# Reading substitutions in a minibinder against a DUF3718 protein

The target is a DUF3718 domain-containing protein from Paraglaciecola.

Target sequence: MKKIIIGSIITAGILLTGSAQAKYIDKNTEANLVKICEAIKSNSRIRLNLAIEDSGITAKAVSKGLVCNGYDPVTFAIINKAQNTAKFMARKGNVDYEALLAKL

Starting minibinder: SEFEREQEKFAKLVLDKYDRIKKKLGEDKPNALYASLLKAKSEDDLNELYEIYTEYMEIVEEKEAAEQ

Folding the sequences together gives this model.
């Protein structure tokens, strides 16, 4: 009988309009983006801010382009019940948090 | 603990920026920020100190740009 190892694997990427091939992500950058996604899921604003700082990517670029498990950062936070990081990312990306929350 | 990891990472960040903050804002500001960081007891404390840090860096970057 196979052992089923249940772990939440977070995949992360950057969506770039008009330049998708130029941003195939190396392993170090991918690891940094995963840590940002993990921080979003954690609901910790300080953990998120420090992960973004450590990544070398601007908070604006993260808010506009980061994809976590196929979701934008605000949606990813909401589905993980991470209200504080959801509001933080919504502010950085100029997203209407209440409107998005109502659709979900 | 996650708090201690966050506190340590933030402390390293402040030390990394120390000379730039000191040069533009005087040494009292980064010294007070670092001292408060070491005394922090909660994530809320760290969040408040991070906002102060961000305000300092906005001023530092503005002053550095003006000196070009």
């Amino acid at each position: 009988m196979k052992k089923i190892i249940i772990g939440s694997i977070i995949t992360a990427g950057i969506l770039l309009t008009g330049s998708a091939q130029a941003k195939y992500i190396d392993k170090n950058t991918e690891a940094n983006l995963v840590k940002i996604c993990e921080a979003i899921k954690s609901n910790s604003r300080i953990r998120l801010n420090l992960a973004i700082e450590d990544s070398g990517i601007t908070a604006k670029a993260v808010s506009k382009g980061l994809v976590c498990n196929g979701y934008d950062p605000v949606t990813f936070a909401i589905i993980n019940k991470a209200q504080n990081t959801a509001k933080f990312m919504a502010r950085k990306g100029n997203v209407d948090y209440e409107a998005l929350l109502a659709k979900l | 603990s996650e708090f201690e990891r966050e506190q340590e990472k933030f402390a390293k960040l402040v030390l990394d920026k120390y000379d730039r903050i000191k040069k533009k804002l005087g040494e009292d500001k980064p010294n007070a920020l670092y001292a408060s960081l070491l005394k922090a007891k909660s994530e809320d404390d760290l969040n408040e100190l991070y906002e102060i840090y961000t305000e300092y860096m906005e001023i530092v970057e503005e002053k550095e740009a003006a000196e070009q």

All structures here are modeled, and the effects on binding are estimates that no experiment has tested.

## E48K

Could E48K, in helix 3, cost the binder some of its grip on the target?

Result: Yes, the predicted grip loosens greatly. Binder Glu48 has no steady target contact, yet with lysine there the binder cannot be placed reliably. The substitution reverses a charge, but the contacts do not explain the loss. The starting design remains the parent sequence.

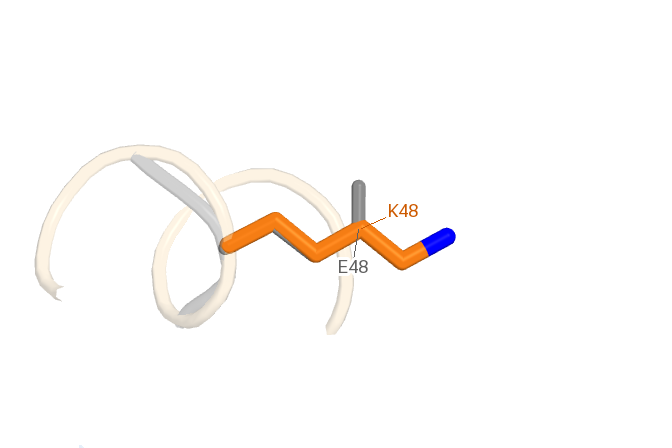
E48K laid onto the earlier pose, with the old side chain gray and the new one orange; target residues, blue in other close-ups, are too distant to appear. Each close-up shows one of several predicted models, with close polar atoms joined by dashes; the discussion ignores those that don't recur across predictions.

## N47F

How does N47F, in helix 3, compare with the parent sequence?

Result: It is predicted to outperform the parent. Binder Asn47 touches target Arg45 and hydrogen-bonds to the backbone of target Ile46. Phe47 gives up that bond and lies against target Arg45 and Phe88, both plausible partners for an aromatic ring. Binder Asp44 gains a salt bridge to target Arg45, although binder Phe10 and Tyr50 lose some packing. N47F is carried forward.

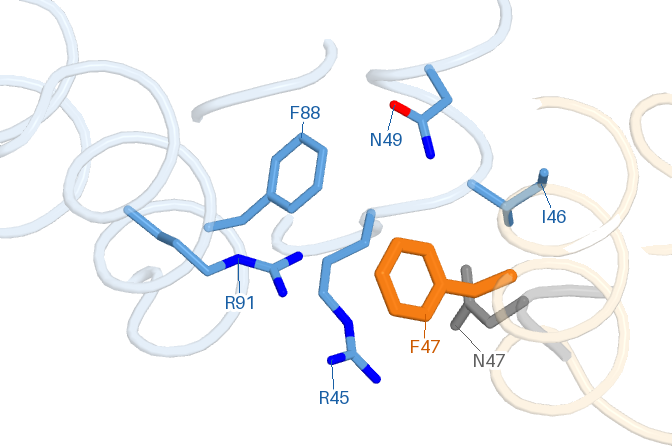
N47F with target Arg45, Ile46, Asn49, Phe88 and Arg91.

## L13F+E43Y+F47E

How would L13F+E43Y+F47E change the binder's engagement with the target?

Result: Modeled engagement weakens sharply. In the parent, Leu13 on helix 1 touches target Glu53, Glu43 on helix 3 meets target Ser44 and Ile46, and Phe47 rests against target Arg45 and Phe88. The mutant has no dependable bound arrangement, and the blame cannot be divided among its substitutions. None is kept.

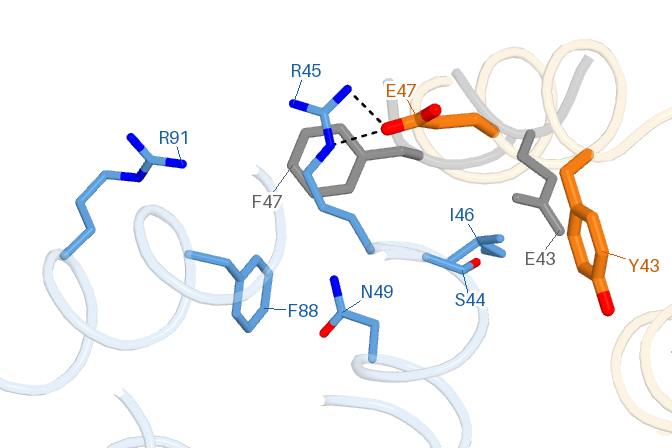
F47E and E43Y with target residues including Ser44, Arg45, Ile46 and Phe88.

## R5E+F47D+T54K

Could R5E+F47D+T54K loosen the binder's hold?

Result: Yes, the predicted hold is far weaker, and the parent stays. Binder Arg5 in helix 1 and Thr54 in helix 3 have no steady target partners in the parent, whereas Phe47 does. Trading its ring for a short acid may be why the model finds no clear placement, but the other charge changes could contribute.

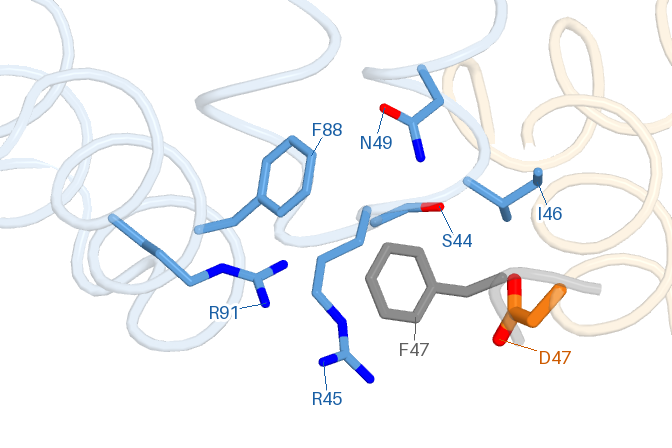
F47D laid onto the earlier pose, near target Arg45, Phe88 and Arg91.

## F47I

How does F47I measure up against the parent sequence?

Result: It is expected to fall far short. The contacts of binder Phe47 with target Arg45 and Phe88 give way to an uncertain complex. Hydrophobicity alone seems insufficient here, perhaps because branched isoleucine cannot offer a flat face. Phe47 stays.

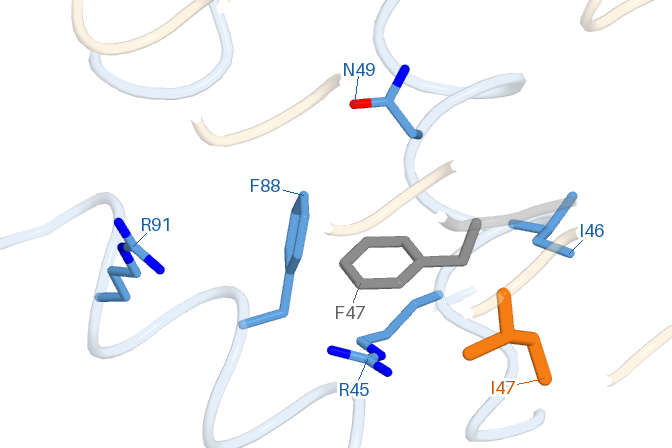
F47I with target Arg45, Ile46, Asn49, Phe88 and Arg91.

## E6L

What would E6L, in helix 1, do to engagement?

Result: It greatly strengthens predicted engagement. Binder Glu6 hydrogen-bonds to target Ser44 and touches target Leu50. Leu6 drops the bond and nestles against target Arg47 and Leu50. The hydrocarbon stem of arginine and the nearby leucine probably make a patch better suited to a nonpolar side chain. E6L joins N47F in the parent sequence.

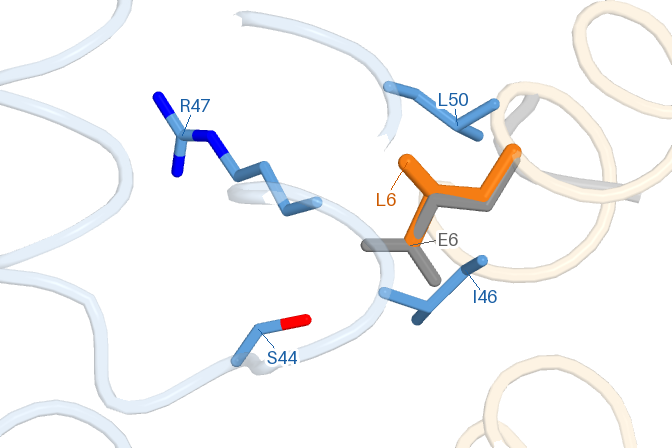
E6L with target Ser44, Ile46, Arg47 and Leu50.

## F47N

With binder Leu6 in place, could F47N cost some grip?

Result: Yes, the computed grip slackens severely. Binder Asn47 hydrogen-bonds to target Ser44 and to the backbone of target Arg45 and Ile46, but the ring's contact with target Phe88 is gone. Binder Glu51 replaces Asp44 as the salt-bridge partner of target Arg45. In this setting, the added hydrogen bonds apparently do not repay the lost aromatic packing, and Phe47 is retained.

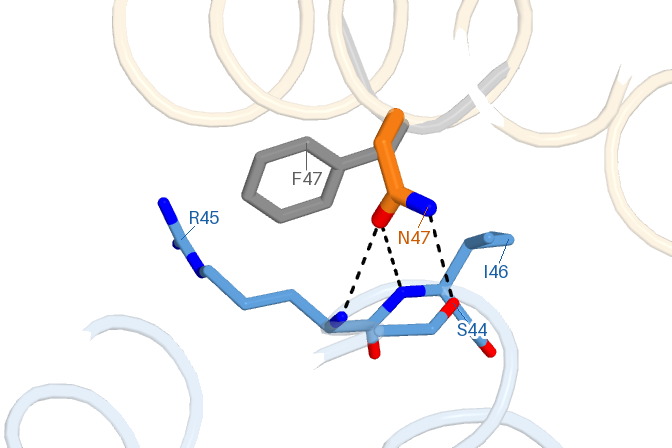
F47N, with the old binder laid onto the new pose beside target Ser44, Arg45 and Ile46.

## L6K

Where does L6K stand relative to the parent sequence?

Result: It is predicted to do far worse. Binder Leu6 covers target Arg47 and Leu50, while the lysine mutant has no trustworthy placement. A positive charge beside an arginine and a nonpolar leucine is a likely cause. Leu6 stays.

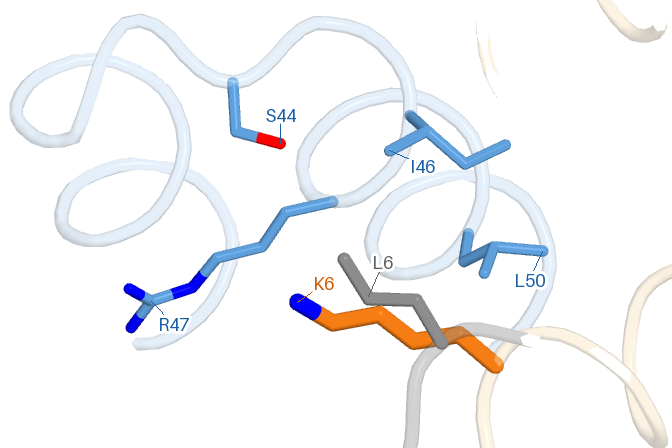
L6K with target Ser44, Ile46, Arg47 and Leu50.

## L46V

How would L46V, in helix 3, alter engagement?

Result: Modeled engagement drops steeply. Binder Leu46 leans against target Ile46, and with valine the arrangement of the complex becomes doubtful. Valine is shorter and less comfortable in a helix, so either reach or helix stability may suffer. Leu46 is kept.

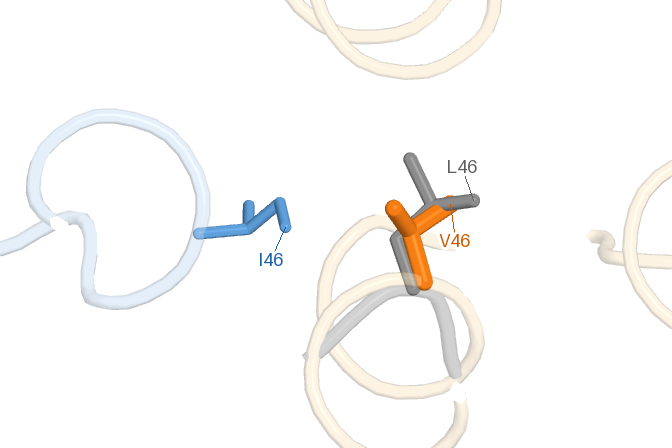
L46V laid onto the earlier pose, beside target Ile46.

## F10V

Could F10V, in helix 1, weaken the binder's grip?

Result: Yes, the predicted grip loosens. Binder Phe10 touches target Leu50, while Val10 touches both target Ile46 and Leu50. Helix 3 gains contacts with target Asn49, but binder Leu6 and Lys9 lose their packing against target Leu50 and Asp54, respectively. The ring may help seat its neighbors on helix 1, and it stays in the parent.

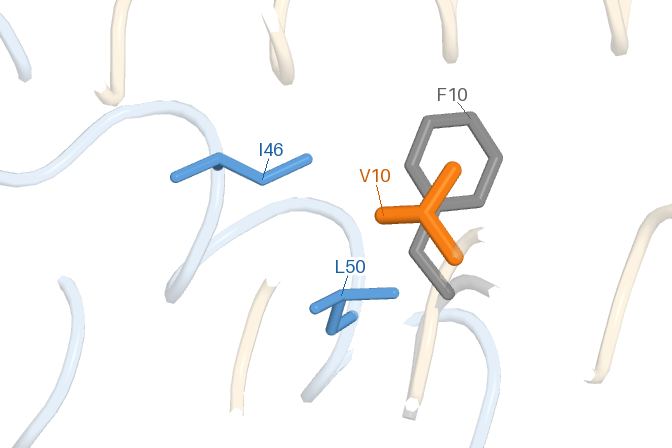
F10V with target Ile46 and Leu50.

## E43T

How does E43T fare against the parent sequence?

Result: It underperforms by a wide margin in the prediction. Binder Glu43 hydrogen-bonds to target Ser44 and lies against target Ile46. Thr43 preserves only the second contact, probably because its hydroxyl cannot reach as far as glutamate's carboxylate. The parent is unchanged.

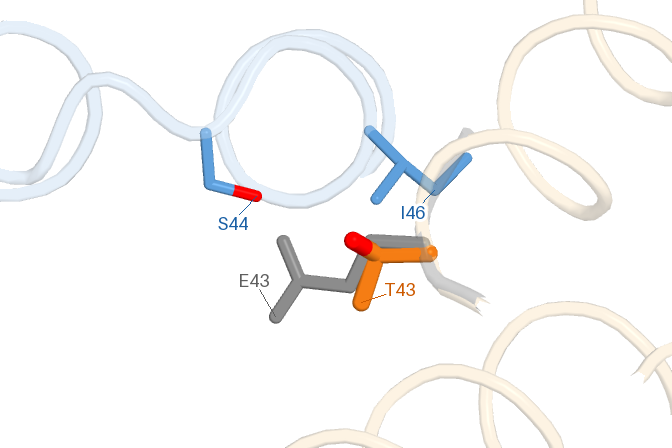
E43T with target Ser44 and Ile46.

## D16K+L37V+F47N

What happens to engagement with D16K+L37V+F47N?

Result: Predicted engagement is much weaker. Binder Lys16 on helix 1 gains a salt bridge to target Glu53, while position 37 on helix 2 has no steady target contact before or after. Binder Asn47 again exchanges the ring's contacts for hydrogen bonds. The binder shifts, its Glu43 pairing with target Arg47 and its Leu6 leaving target Leu50. F47N alone is already costly in this parent, and its companions do not rescue it. All are dropped.

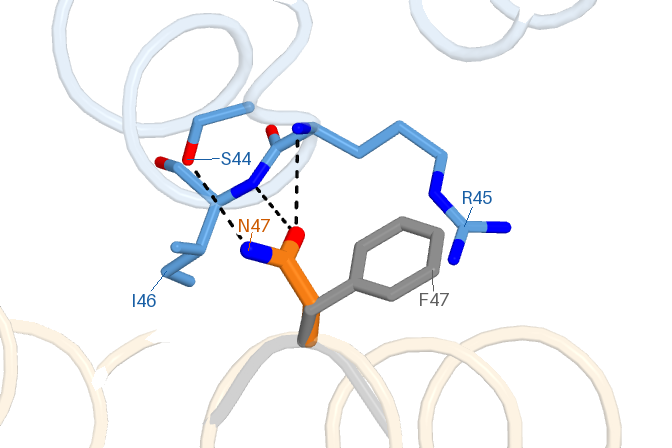
F47N, with the old binder laid onto the new pose near target Ser44, Arg45 and Ile46.

## E2Y

Could E2Y, early in helix 1, cost the binder some of its hold?

Result: Yes, the modeled hold weakens. Binder Glu2 forms a salt bridge with target Arg47, whereas Tyr2 rests against that arginine and hydrogen-bonds to it. Binder Lys9 also loses packing with target Asp54. Charge pairing seems more useful at position 2 than a neutral ring, and Glu2 remains.

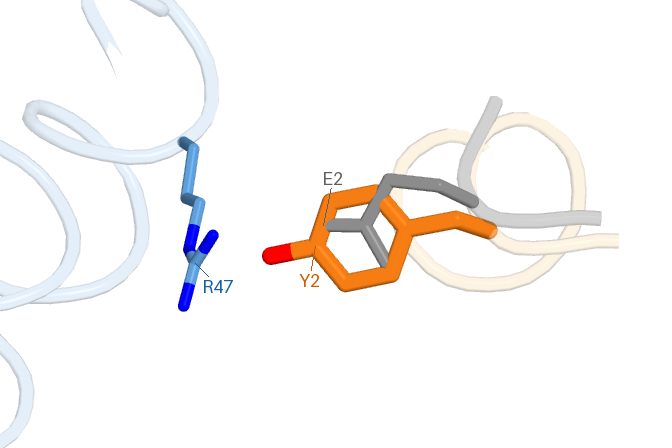
E2Y with target Arg47.

## E43A

How does E43A compare with the parent sequence?

Result: It is expected to perform far worse. Binder Ala43 cannot make glutamate's hydrogen bond to target Ser44 and only grazes target Ile46. As with threonine, the loss suggests that this position needs both length and a polar tip. Glu43 stays.

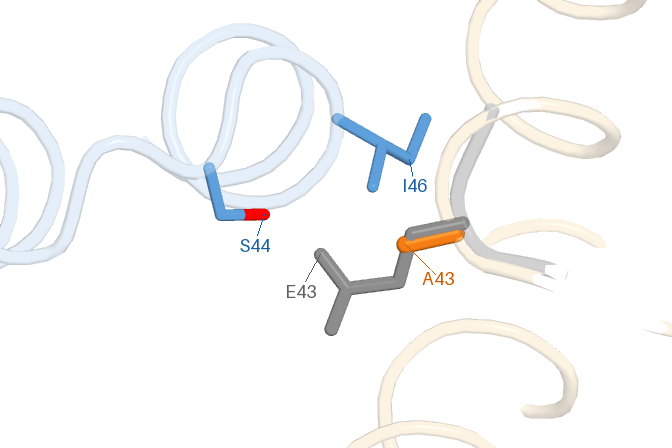
E43A with target Ser44 and Ile46.

## F47N+E48K+Y50A

How would F47N+E48K+Y50A, all in helix 3, change engagement?

Result: It strengthens predicted engagement. Binder Asn47 gives up the ring's contact with target Phe88 and hydrogen-bonds to target Ser44 and the backbone of target Arg45 and Ile46. Binder Tyr50 spans target Ile46, Asn49 and Leu50 and bonds to target Glu53, whereas Ala50 sits against target Arg45 and Ile46. Binder position 48 still has no steady target partner.

Elsewhere, binder Glu43 gains a salt bridge to target Arg47, binder Phe10 moves from target Leu50 to Ile46, and binder Leu6 also leaves target Leu50. F47N and E48K each do badly alone, so their effects appear to depend on context. Removing the bulky tyrosine may let helix 3 settle where asparagine works well, but no mutant isolates Y50A. All three enter the parent sequence.

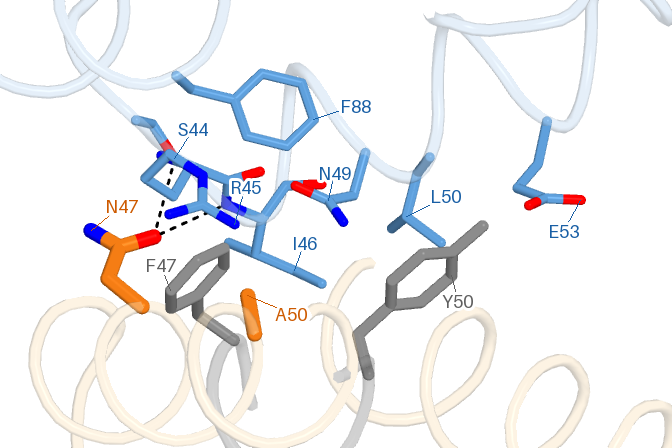
F47N and Y50A with target Ser44, Arg45, Ile46, Asn49, Leu50, Glu53 and Phe88.

## F10L

Could F10L loosen this parent's grip?

Result: Yes, the computed grip is far weaker. Binder Phe10 now rests against target Ile46, and with leucine no convincing complex emerges. Together with the valine mutant, this suggests that the ring's size or shape matters beyond its being nonpolar. Phe10 is retained.

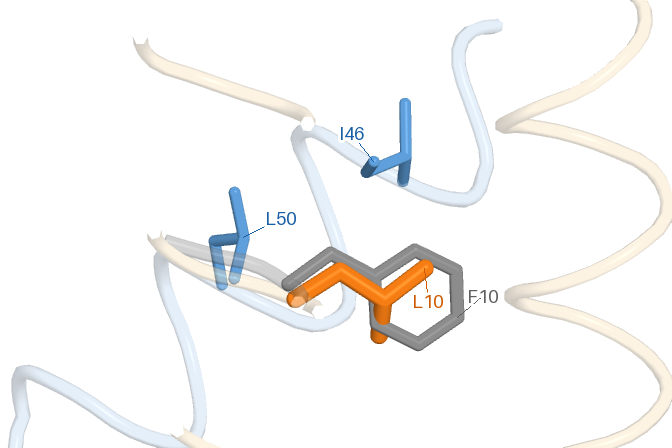
F10L with target Ile46 and Leu50.

## E43N

Where does E43N stand against the parent sequence?

Result: It is predicted to underperform. Binder Glu43 bonds to target Ser44, touches target Ile46 and pairs with target Arg47. Asn43, shorter and uncharged, holds none of these steadily, and binder Glu2 also loses its salt bridge to target Arg47. Polarity alone appears inadequate, and Glu43 stays.

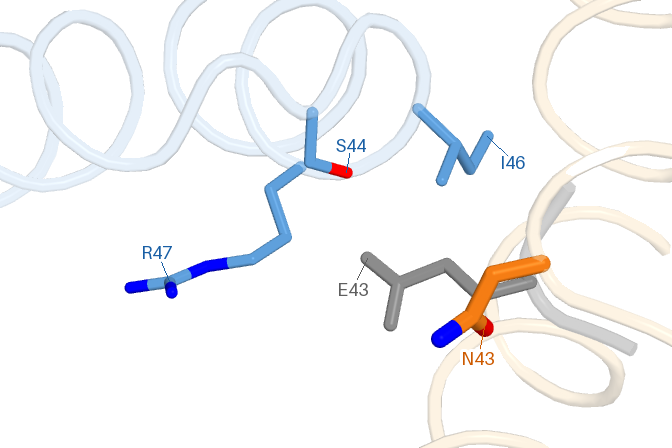
E43N with target Ser44, Ile46 and Arg47.

## T54N

What would T54N, in helix 3, do to engagement?

Result: It weakens modeled engagement greatly. In this parent, binder Thr54 hydrogen-bonds to target Arg45 and Asn49. Asn54 keeps the bond to Asn49 and touches target Phe88, but lets go of Arg45. That arginine also loses its packing with binder Asn47 and its salt bridge with binder Glu51, which now simply touches it. Disruption of this network is a plausible cause, and Thr54 is kept.

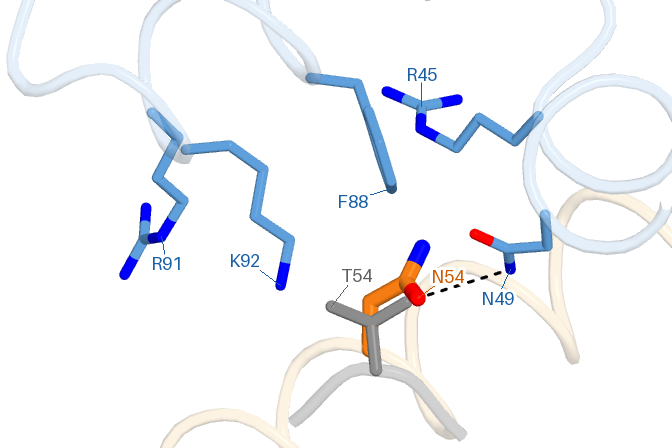
T54N with target Arg45, Asn49, Phe88, Arg91 and Lys92.

## N47L

How does N47L measure up against the parent sequence?

Result: It falls far behind in the prediction. Leucine's side chain cannot reproduce the hydrogen bonds of binder Asn47 to target Ser44 and the adjoining backbone, and the binder's placement becomes uncertain. As with isoleucine earlier, an aliphatic group seems to stand in for neither the amide nor the ring. Asn47 remains.

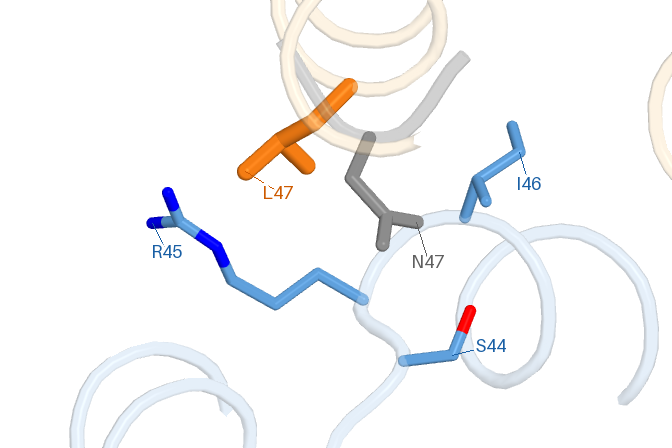
N47L with target Ser44, Arg45 and Ile46.

## What the predictions favor

The best design overall differs from the start by E6L+E48K+Y50A, with position 47 back at asparagine, and is predicted to bind far better.

Final sequence: SEFERLQEKFAKLVLDKYDRIKKKLGEDKPNALYASLLKAKSEDDLNKLAEIYTEYMEIVEEKEAAEQ

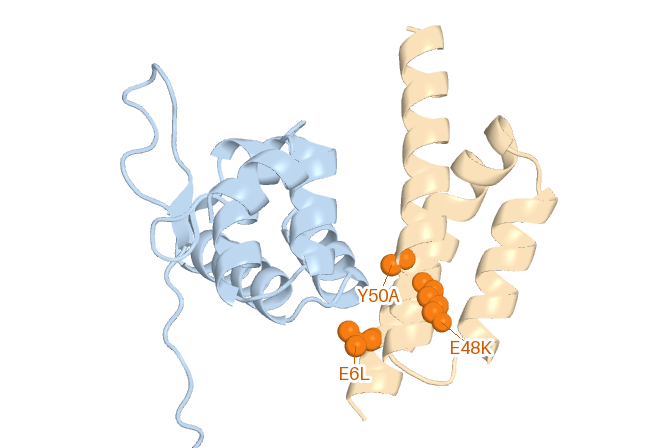
The final complex, with the target pale blue, the binder pale orange and the side chains changed by E6L+E48K+Y50A as orange spheres.

On binder helix 1, the predictions favor an acid at position 2 and leucine at 6, both facing target Arg47, and phenylalanine at 10 against target Ile46. Binder Lys9 and Lys17 pair with target Asp54 and Glu53, respectively, although no mutant tests them.

On helix 3, they favor a long acid at 43 for target Ser44 and Arg47, leucine at 46 for target Ile46, and threonine at 54 for target Arg45 and Asn49. Binder Glu51 and Glu58, also untested, meet the basic patch of target Arg45, Arg91 and Lys92. Binder position 47 depends on its neighbors: phenylalanine is preferred alongside Glu48 and Tyr50, but asparagine with Lys48 and Ala50 does better still.

The predictions argue against lysine at binder position 6, smaller aliphatic residues at 10 or 46, short neutral residues at 43, and isoleucine or leucine at 47. They also caution against judging a substitution by its new contacts alone, or apart from the sequence around it.